Design review of a minibinder against an actinomycete polyketide cyclase family protein

The target is a polyketide cyclase/dehydrase/lipid transport protein from Actinomycetes, or possibly one domain of it.

Target sequence: MRSVVVCGPRGDEDVWDRYVRPARWPEWSPQIRSVDYPAETLAASTSGIVHGPAGLRVEFEVLDVVEQAAVRSWSWSVSAAGLRMHLRHTVEAAGTGTKTGLTVSGFAPAVLGYLPIARLALHRLVS

Starting binder sequence: FEEFFEFLAEEGIDEEEVKLIKYFYEIIYLAQNAKSEEEFKEALYKFYKALKRLYPDEADEVYEEFKEEFFEKAFGED

Backbone model:
């Protein structure tokens, strides 16, 4: 299991909106080209597909979404070529900006390969 | 494909980390496109070299886990 914490000046309401609207993911995630998802906002026990560079296809399932708390969070399970990871995102206010966290667990090679991309994406998310 | 990794490098991701990411993506691409076992093994070795440079104490164990798990799922071998 690996964790990343990134802080930035973007307001926590906008950061949360960027997370829970999959259509917005390409705005800040450089590894995401588009998302196939059946709803406007994330809901527990829903599934979708992330399309990345060069036709990379990642299937995902949203596990939970906790919005009614001081620290908001959501988690999801992702799979590419049968290799699975579990991710938990947190968002909390930090002054006028945001402190965001990510915990990644699952298949160790995938986790280690993802961390640098995740750190860049989180920086863009809160900037 | 190359543009993505150039972008990562321009954003300040370390050269060895970019290599690790690139080789991981190549492995997933090969698995999703049913390429030959020889190409797949070559991609795995490149990934291992990058992994060894970045995580020298963990690389051997992680590499063996990747080989065993991935070959079983991709080619159906135990």
């Amino acid at each position: 299991m690996r964790s990343v914490v990134v802080c930035g000046p973007r307001g926590d309401e906008d950061v949360w909106d960027r997370y829970v609207r999959p259509a917005r993911w390409p705005e800040w995630s450089p590894q995401i080209r588009s998302v196939d998802y059946p709803a406007e906002t994330l809901a527990a026990s829903t599934s979708g597909i992330v399309h990345g560079p060069a036709g990379l296809r990642v299937e995902f399932e949203v596990l939970d979404v906790v919005e009614q708390a001081a620290v908001r969070s959501w988690s999801w399970s992702v799979s590419a070529a049968g290799l699975r990871m579990h991710l938990r995102h947190t968002v909390e206010a930090a002054g006028t900006g945001t402190k965001t966290g990510l915990t990644v667990s699952g298949f160790a090679p995938a986790v280690l390969g993802y961390l640098p991309i995740a750190r860049l994406a989180l920086h863009r998310l809160v900037s | 494909f190359e543009e993505f990794f150039e972008f990562l490098a321009e954003e300040g991701i370390d050269e060895e980390e970019v290599k690790l990411i690139k080789y991981f993506y190549e492995i997933i691409y090969l698995a999703q496109n049913a390429k030959s076992e020889e190409e797949f093994k070559e991609a795995l070795y490149k990934f291992y070299k990058a992994l060894k440079r970045l995580y020298p104490d963990e690389a051997d164990e992680v590499y063996e886990e990747f080989k065993e798990e991935f070959f079983e799922k991709a080619f159906g071998e135990d």

Every structure and binding outcome here comes from computation, and none has been measured.

The first variant makes the edit Y29W in helix 2 of the starting binder, where Y29 only grazes target A54. It is predicted to match the template, meaning the best design so far. W29 forms a hydrogen bond to the backbone of target A54, while binder Y25 loses contact with target I117. The two changes may offset each other, and the edit is not kept.

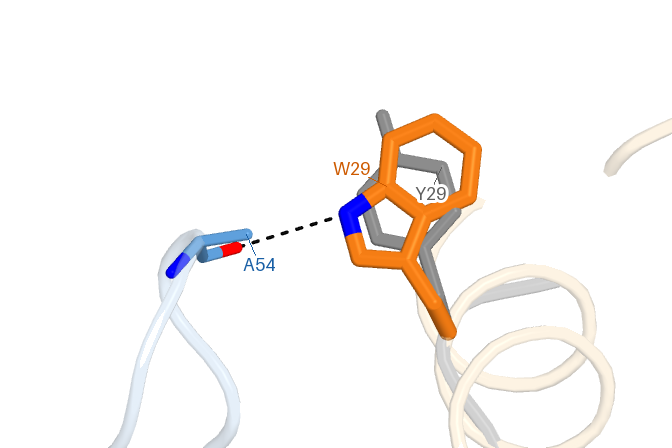
Y29W beside target A54, with the old side chain in gray, the new one in orange and target residues in blue. Only one of the repeated predictions is pictured each time, with dashes for its possible hydrogen bonds; the description keeps to bonds found in a majority of the models.

E65L replaces a glutamate in binder helix 4 that rests against target F107. The modelled binding outcome, compared with the template, is a wash. Leucine generally suits an aromatic neighbor, but L65 hardly reaches the ring, which may be why it adds nothing. Binder F24 picks up target L83 without evident benefit, and the template stays as it is.

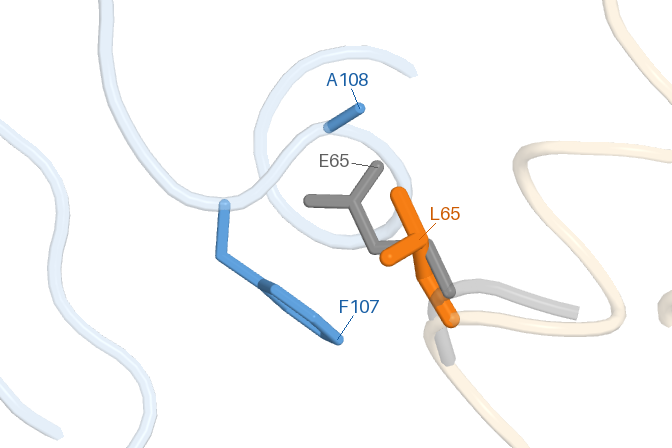
E65L with target F107 and A108.

I21S changes a helix 2 isoleucine that lies against P116 and I117 in a target helix. The prediction classes this variant as affinity-enhancing, and it becomes the template. S21 stays against target I117 and hydrogen-bonds to the backbone of target G113. Binder F1, L8 and L20 also gain contacts with target P53, I117 and L112, respectively. Glycine leaves its backbone accessible, so a small hydroxyl side chain can probably bond there while letting the two helices settle closer.

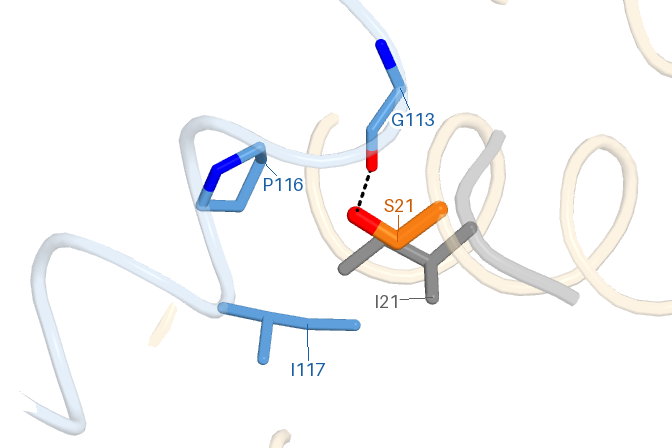
I21S with target G113, P116 and I117.

The next variant combines I13V, V62N and E65L. I13, in the loop after binder helix 1, touches target P116 and L120. In helix 4, V62 meets target A108, P109 and L112, and E65 meets target F107. The set is predicted to outperform the template, and all three edits are carried forward. V13 retains only target L120 and N62 only target P109, but L65 now spans target F107 and P109. Binder I28 and E69 gain target L83, binder L51 gains target L112, and binder F24 leaves target P109. Since E65L was neutral alone on an earlier template, the edits may work together to reseat the binder, but none can be credited separately.

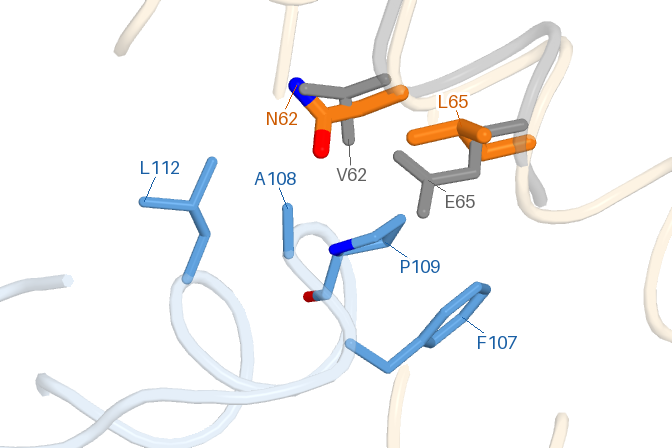
V62N and E65L with target F107, A108, P109 and L112.

E11K, F24E and N62R are tried together. In the template, E11 of helix 1 touches target L120, F24 of helix 2 covers target A110 and G113, and N62 touches target P109. The computed outcome is a large loss, and the edits are dropped. The variant cannot be placed reliably on the target, so its contacts are unknown. Burying new charges at binder positions 24 and 62 against a nonpolar surface is a plausible cause, though E11K may contribute.

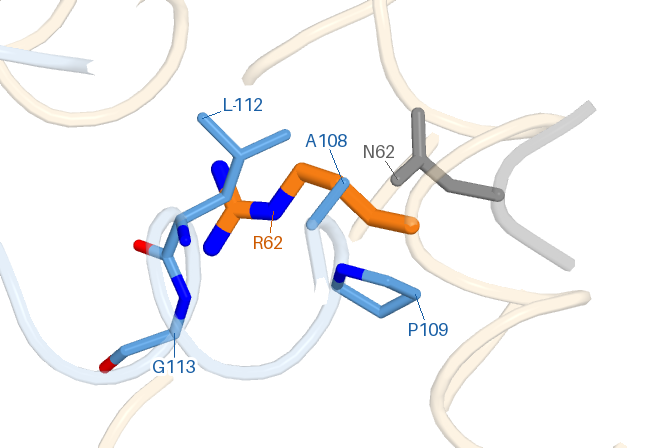
N62R, with the variant laid onto the template's pose, near target A108, P109, L112 and G113.

E69Q removes the charge from a helix 4 residue lying against target L83 and F107. The edit is modelled as affinity-neutral and is not adopted. Q69 touches the same pair, which suggests that the contact depends on the carbon stem shared by both side chains more than on the charge at the tip.

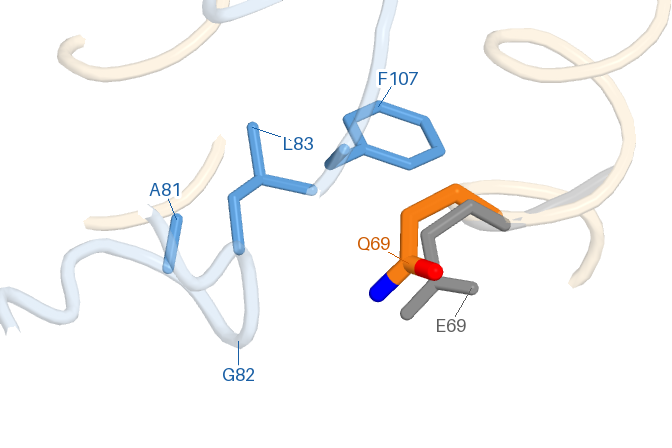
E69Q with target A81, G82, L83 and F107.

S21V and F70L alter the serine that bonds to target G113 and a helix 4 phenylalanine that sits on target A81 and L83. This variant is predicted to underperform the template by a wide margin and is set aside. V21 touches target P116 and I117, as the original isoleucine did, and has no hydroxyl for the hydrogen bond. L70 keeps only target L83, and binder F1, I28 and Y29 each lose a contact. The result fits a preference for serine at position 21, although the missing ring at position 70 could also matter.

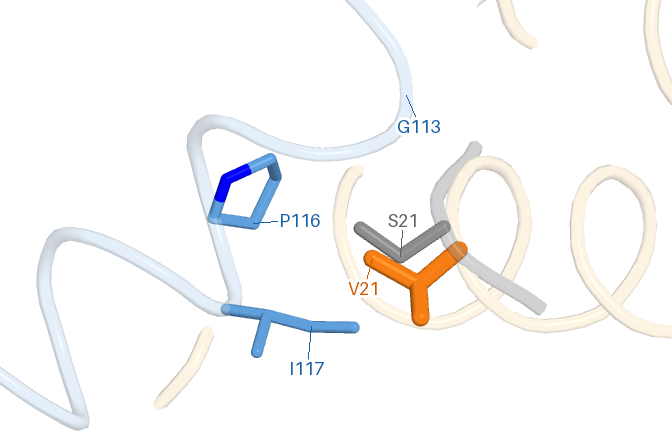
S21V with target G113, P116 and I117.

Y25L replaces a helix 2 tyrosine nestled against target L56 and I117. Relative to the template, predicted binding is a wash. L25 holds both contacts, and binder F24 adds one with target Y114. Hydrophobic bulk seems sufficient at position 25, with no clear need for the ring or its hydroxyl. The template retains Y25.

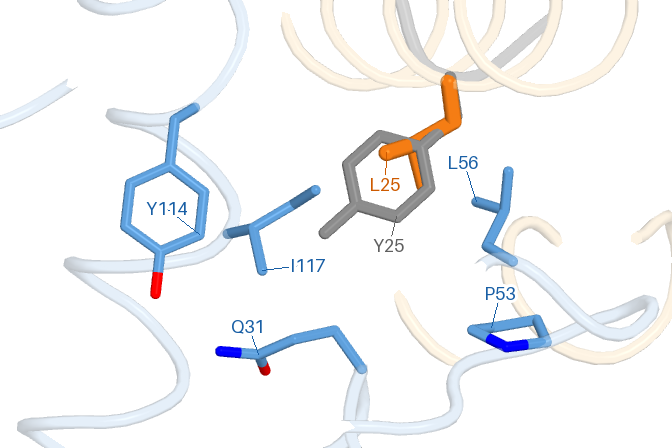
Y25L with target Q31, P53, L56, Y114 and I117.

Y55V edits the loop between binder helices 3 and 4, where Y55 leans on target L112. The variant is computed to be strongly affinity-reducing, so Y55 stays. V55 scarcely reaches target L112, binder L51 loses that same partner, and binder I28 comes away from target L83. Because the edit is made alone, the effect traces to this position. Valine is probably too short to complete the hydrophobic cluster around the target leucine.

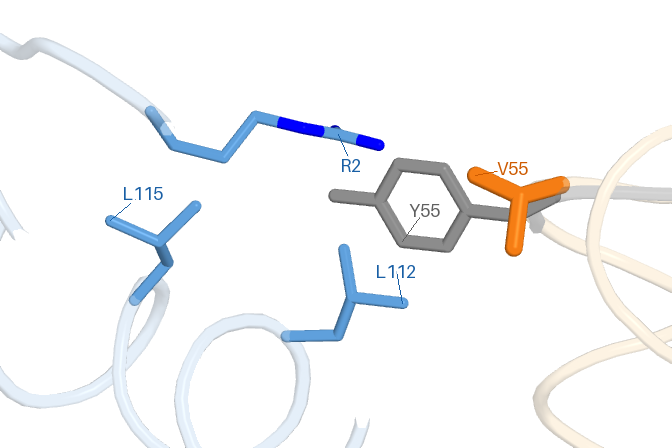
Y55V with target R2, L112 and L115.

F1M changes the binder's N-terminal residue, which touches target P53, A54 and L56. In the prediction it outperforms the template and takes its place. M1 lies against target A54 and L56 and gains no new partner. A flexible side chain may fit this edge more easily than a rigid ring, but the contacts do not explain the improvement.

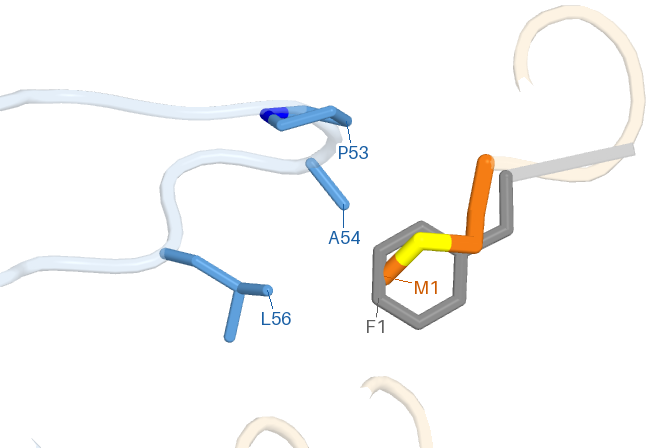
F1M with target P53, A54 and L56.

Y29W is now tried on a template in which Y29 rests on target A54 and L56. The expected effect on binding is a wash, and Y29 remains. W29 again bonds to the backbone of target A54 but gives up target L56, while binder Q32 adds packing against target R57. On both templates, the extra hydrogen bond appears to be traded for a hydrophobic contact.

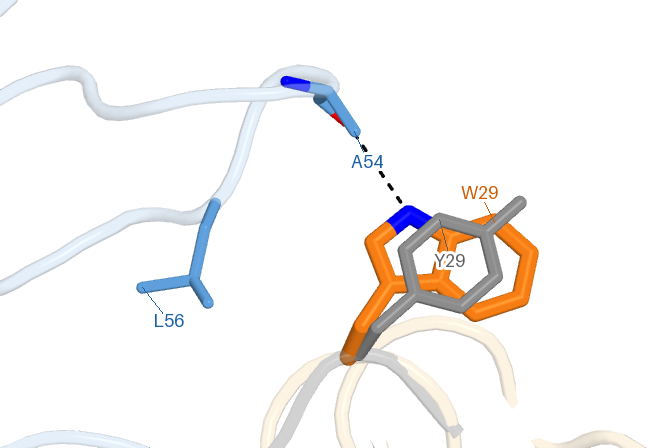
Y29W with target A54 and L56.

F40L and F66L exchange two binder phenylalanines for leucine. F40, in helix 3, has no lasting contact with the target, while F66, in helix 4, touches target L83, F107 and P109. The pair is modelled as affinity-enhancing and joins the template. L40 likewise stays off the target, and L66 keeps target F107 and P109. Binder I28 and Q32 gain packing with target A80 and R57, respectively, while binder L20 loses target L112. A small shift in the binder's helices could be responsible, but neither edit is tested alone.

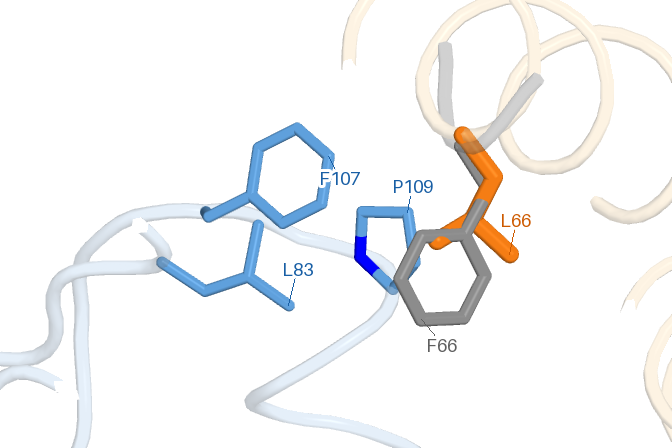
F66L with target L83, F107 and P109.

Another variant carries S21I, F24E and E69I. S21 bonds to target G113, F24 covers target L83, A110 and G113, and E69 touches target L83 and F107. It is predicted to underperform the template badly and is discarded. I21 returns to target P116 and I117 without the hydrogen bond, E24 only skims the surface that the ring covered, and I69 keeps the existing contacts. Binder V13 and L20 also lose their hold on target L120 and G113. Positions 21 and 24 are the likelier causes, as each was also edited in an earlier large predicted loss, but their shares cannot be separated.

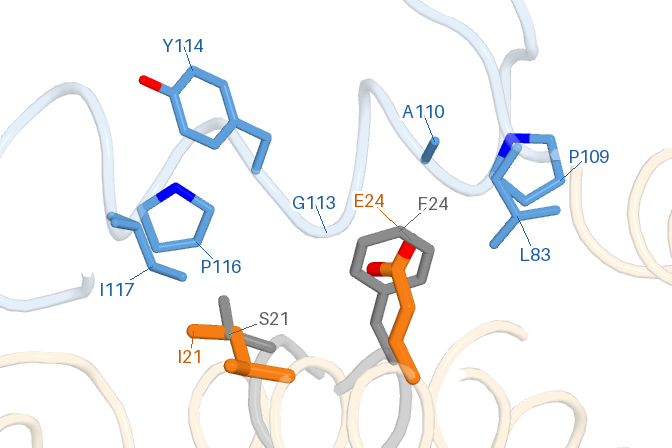
F24E and S21I with target L83, P109, A110, G113, Y114, P116 and I117.

E17D and Q32H sit at opposite ends of binder helix 2. E17 touches target P116 and forms a salt bridge with target R119, while Q32 hydrogen-bonds to the backbone of target R57. The computed result against the template is a wash, and neither edit is kept. D17 retains target P116 but loses the salt bridge, and H32 makes no stable contact. These polar links may be worth little because water competes for them, or new contacts from binder F24 and N62 to target P109 and A108 may compensate.

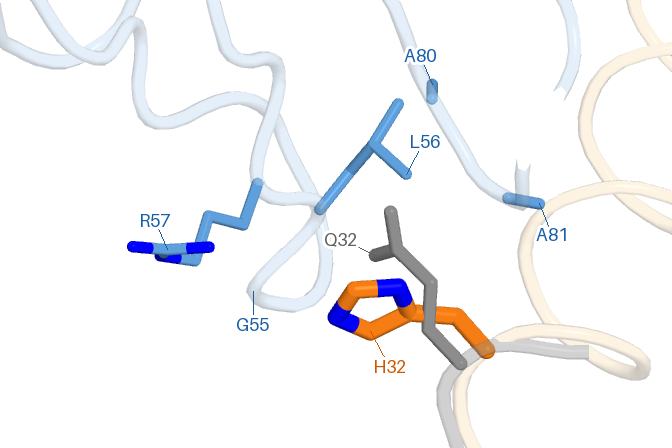
Q32H with target G55, L56, R57, A80 and A81.

F4W, F7L and Y29F change three aromatic residues. In binder helix 1, F4 touches target P30, Q31, P53 and I117, and F7 touches target P30 and R124. Binder Y29 lies on target A54 and L56. The set is predicted to be strongly affinity-reducing, leaving the template unchanged. W4 loses target P53, L7 only brushes target P30 and L120, and F29 keeps both partners. Binder M1, V13 and I28 each lose a contact too. A poorer fit of helix 1 seems the most likely cause, though no edit is isolated.

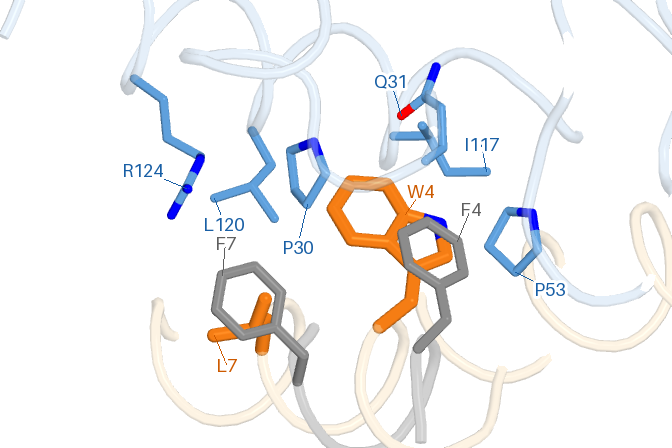
F4W and F7L with target P30, Q31, P53, I117, L120 and R124.

L20F enlarges a helix 2 residue that sits against target G113. As modelled, it falls far short of the template, and L20 is retained. F20 reaches both L112 and G113 on the target, but binder L51 loses target L112 and binder I28 loses target A80. The ring probably crowds a closely fitted region, gaining its own contact at a neighbor's expense.

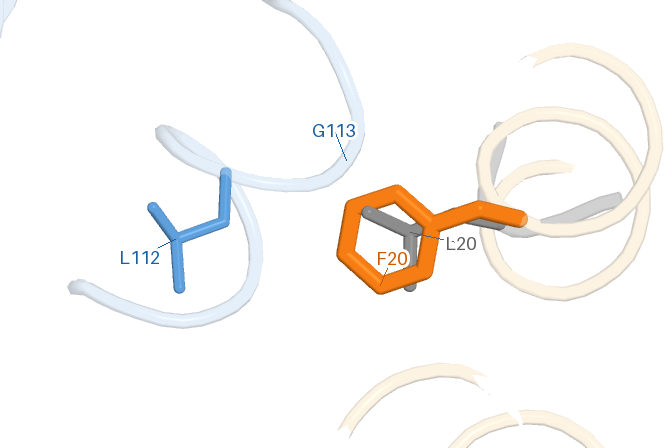
L20F with target L112 and G113.

L8D, Y55F and F70Y are made together. L8, in binder helix 1, lightly touches target I117 and L120, while Y55 rests on target L112 and F70 on target L83. The predicted outcome is a loss relative to the template, and the set is not kept. D8 only grazes target R124, F55 holds target L112, and Y70 adds packing and a backbone hydrogen bond at target A81. Helix 1 contacts rearrange, with binder F4 leaving target P30 and Q31 for target A54. The new charge at position 8 may displace that helix, although the other edits cannot be excluded.

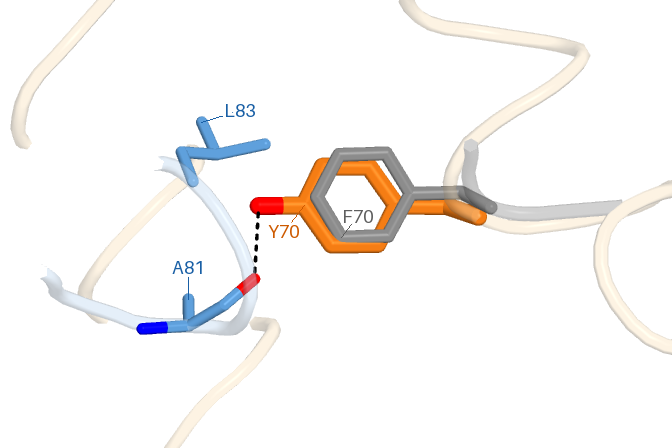
F70Y with target A81 and L83.

The best design overall is the template produced by F40L and F66L, which also carries F1M, I13V, I21S, V62N and E65L. It is predicted to bind far better than the starting design, and its interface is modelled with confidence.

Final binder sequence: MEEFFEFLAEEGVDEEEVKLSKYFYEIIYLAQNAKSEEELKEALYKFYKALKRLYPDEADENYELLKEEFFEKAFGED

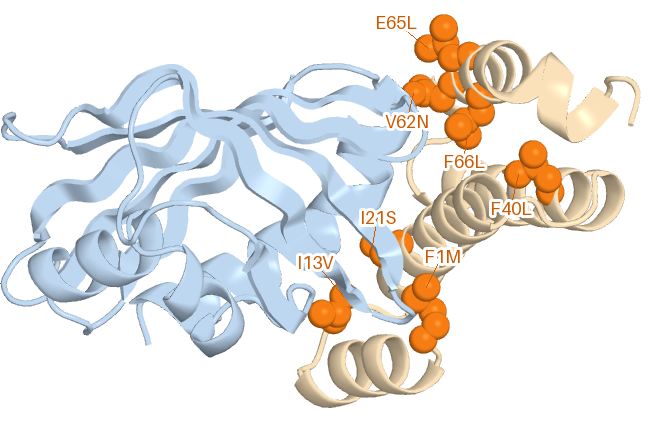
The whole final complex, with the target in pale blue, the binder in pale orange and side chains that differ from the start as orange spheres.

The predictions favor a mostly hydrophobic binder face fitted closely around the target's helical stretch from P109 to L120. At its center they favor serine at binder position 21, bonded to the backbone of target G113 and flanked by leucine at 20 and phenylalanine at 24. Target L112 is best served by binder L51 together with a large side chain such as tyrosine at 55. Binder positions 25, 28 and 29 cover target L56 with hydrophobic side chains, and methionine is preferred to phenylalanine at position 1. On the weaker evidence of combined edits, the predictions also favor binder F4 and F7 against target P30, binder V13 against target L120, and binder N62, L65 and L66 over the patch formed by target F107 and P109.

The clearest changes to avoid are isoleucine at binder position 21, phenylalanine at 20 and valine at 55. Valine at 21 and acidic residues at 8 or 24 are also suspect, though they appear only alongside other edits. Positions 25, 29 and 69 tolerate some substitution, and adding or removing polar links at the rim, through positions 17, 29 and 32, makes little predicted difference. A new contact appears most useful when the surrounding hydrophobic packing is preserved.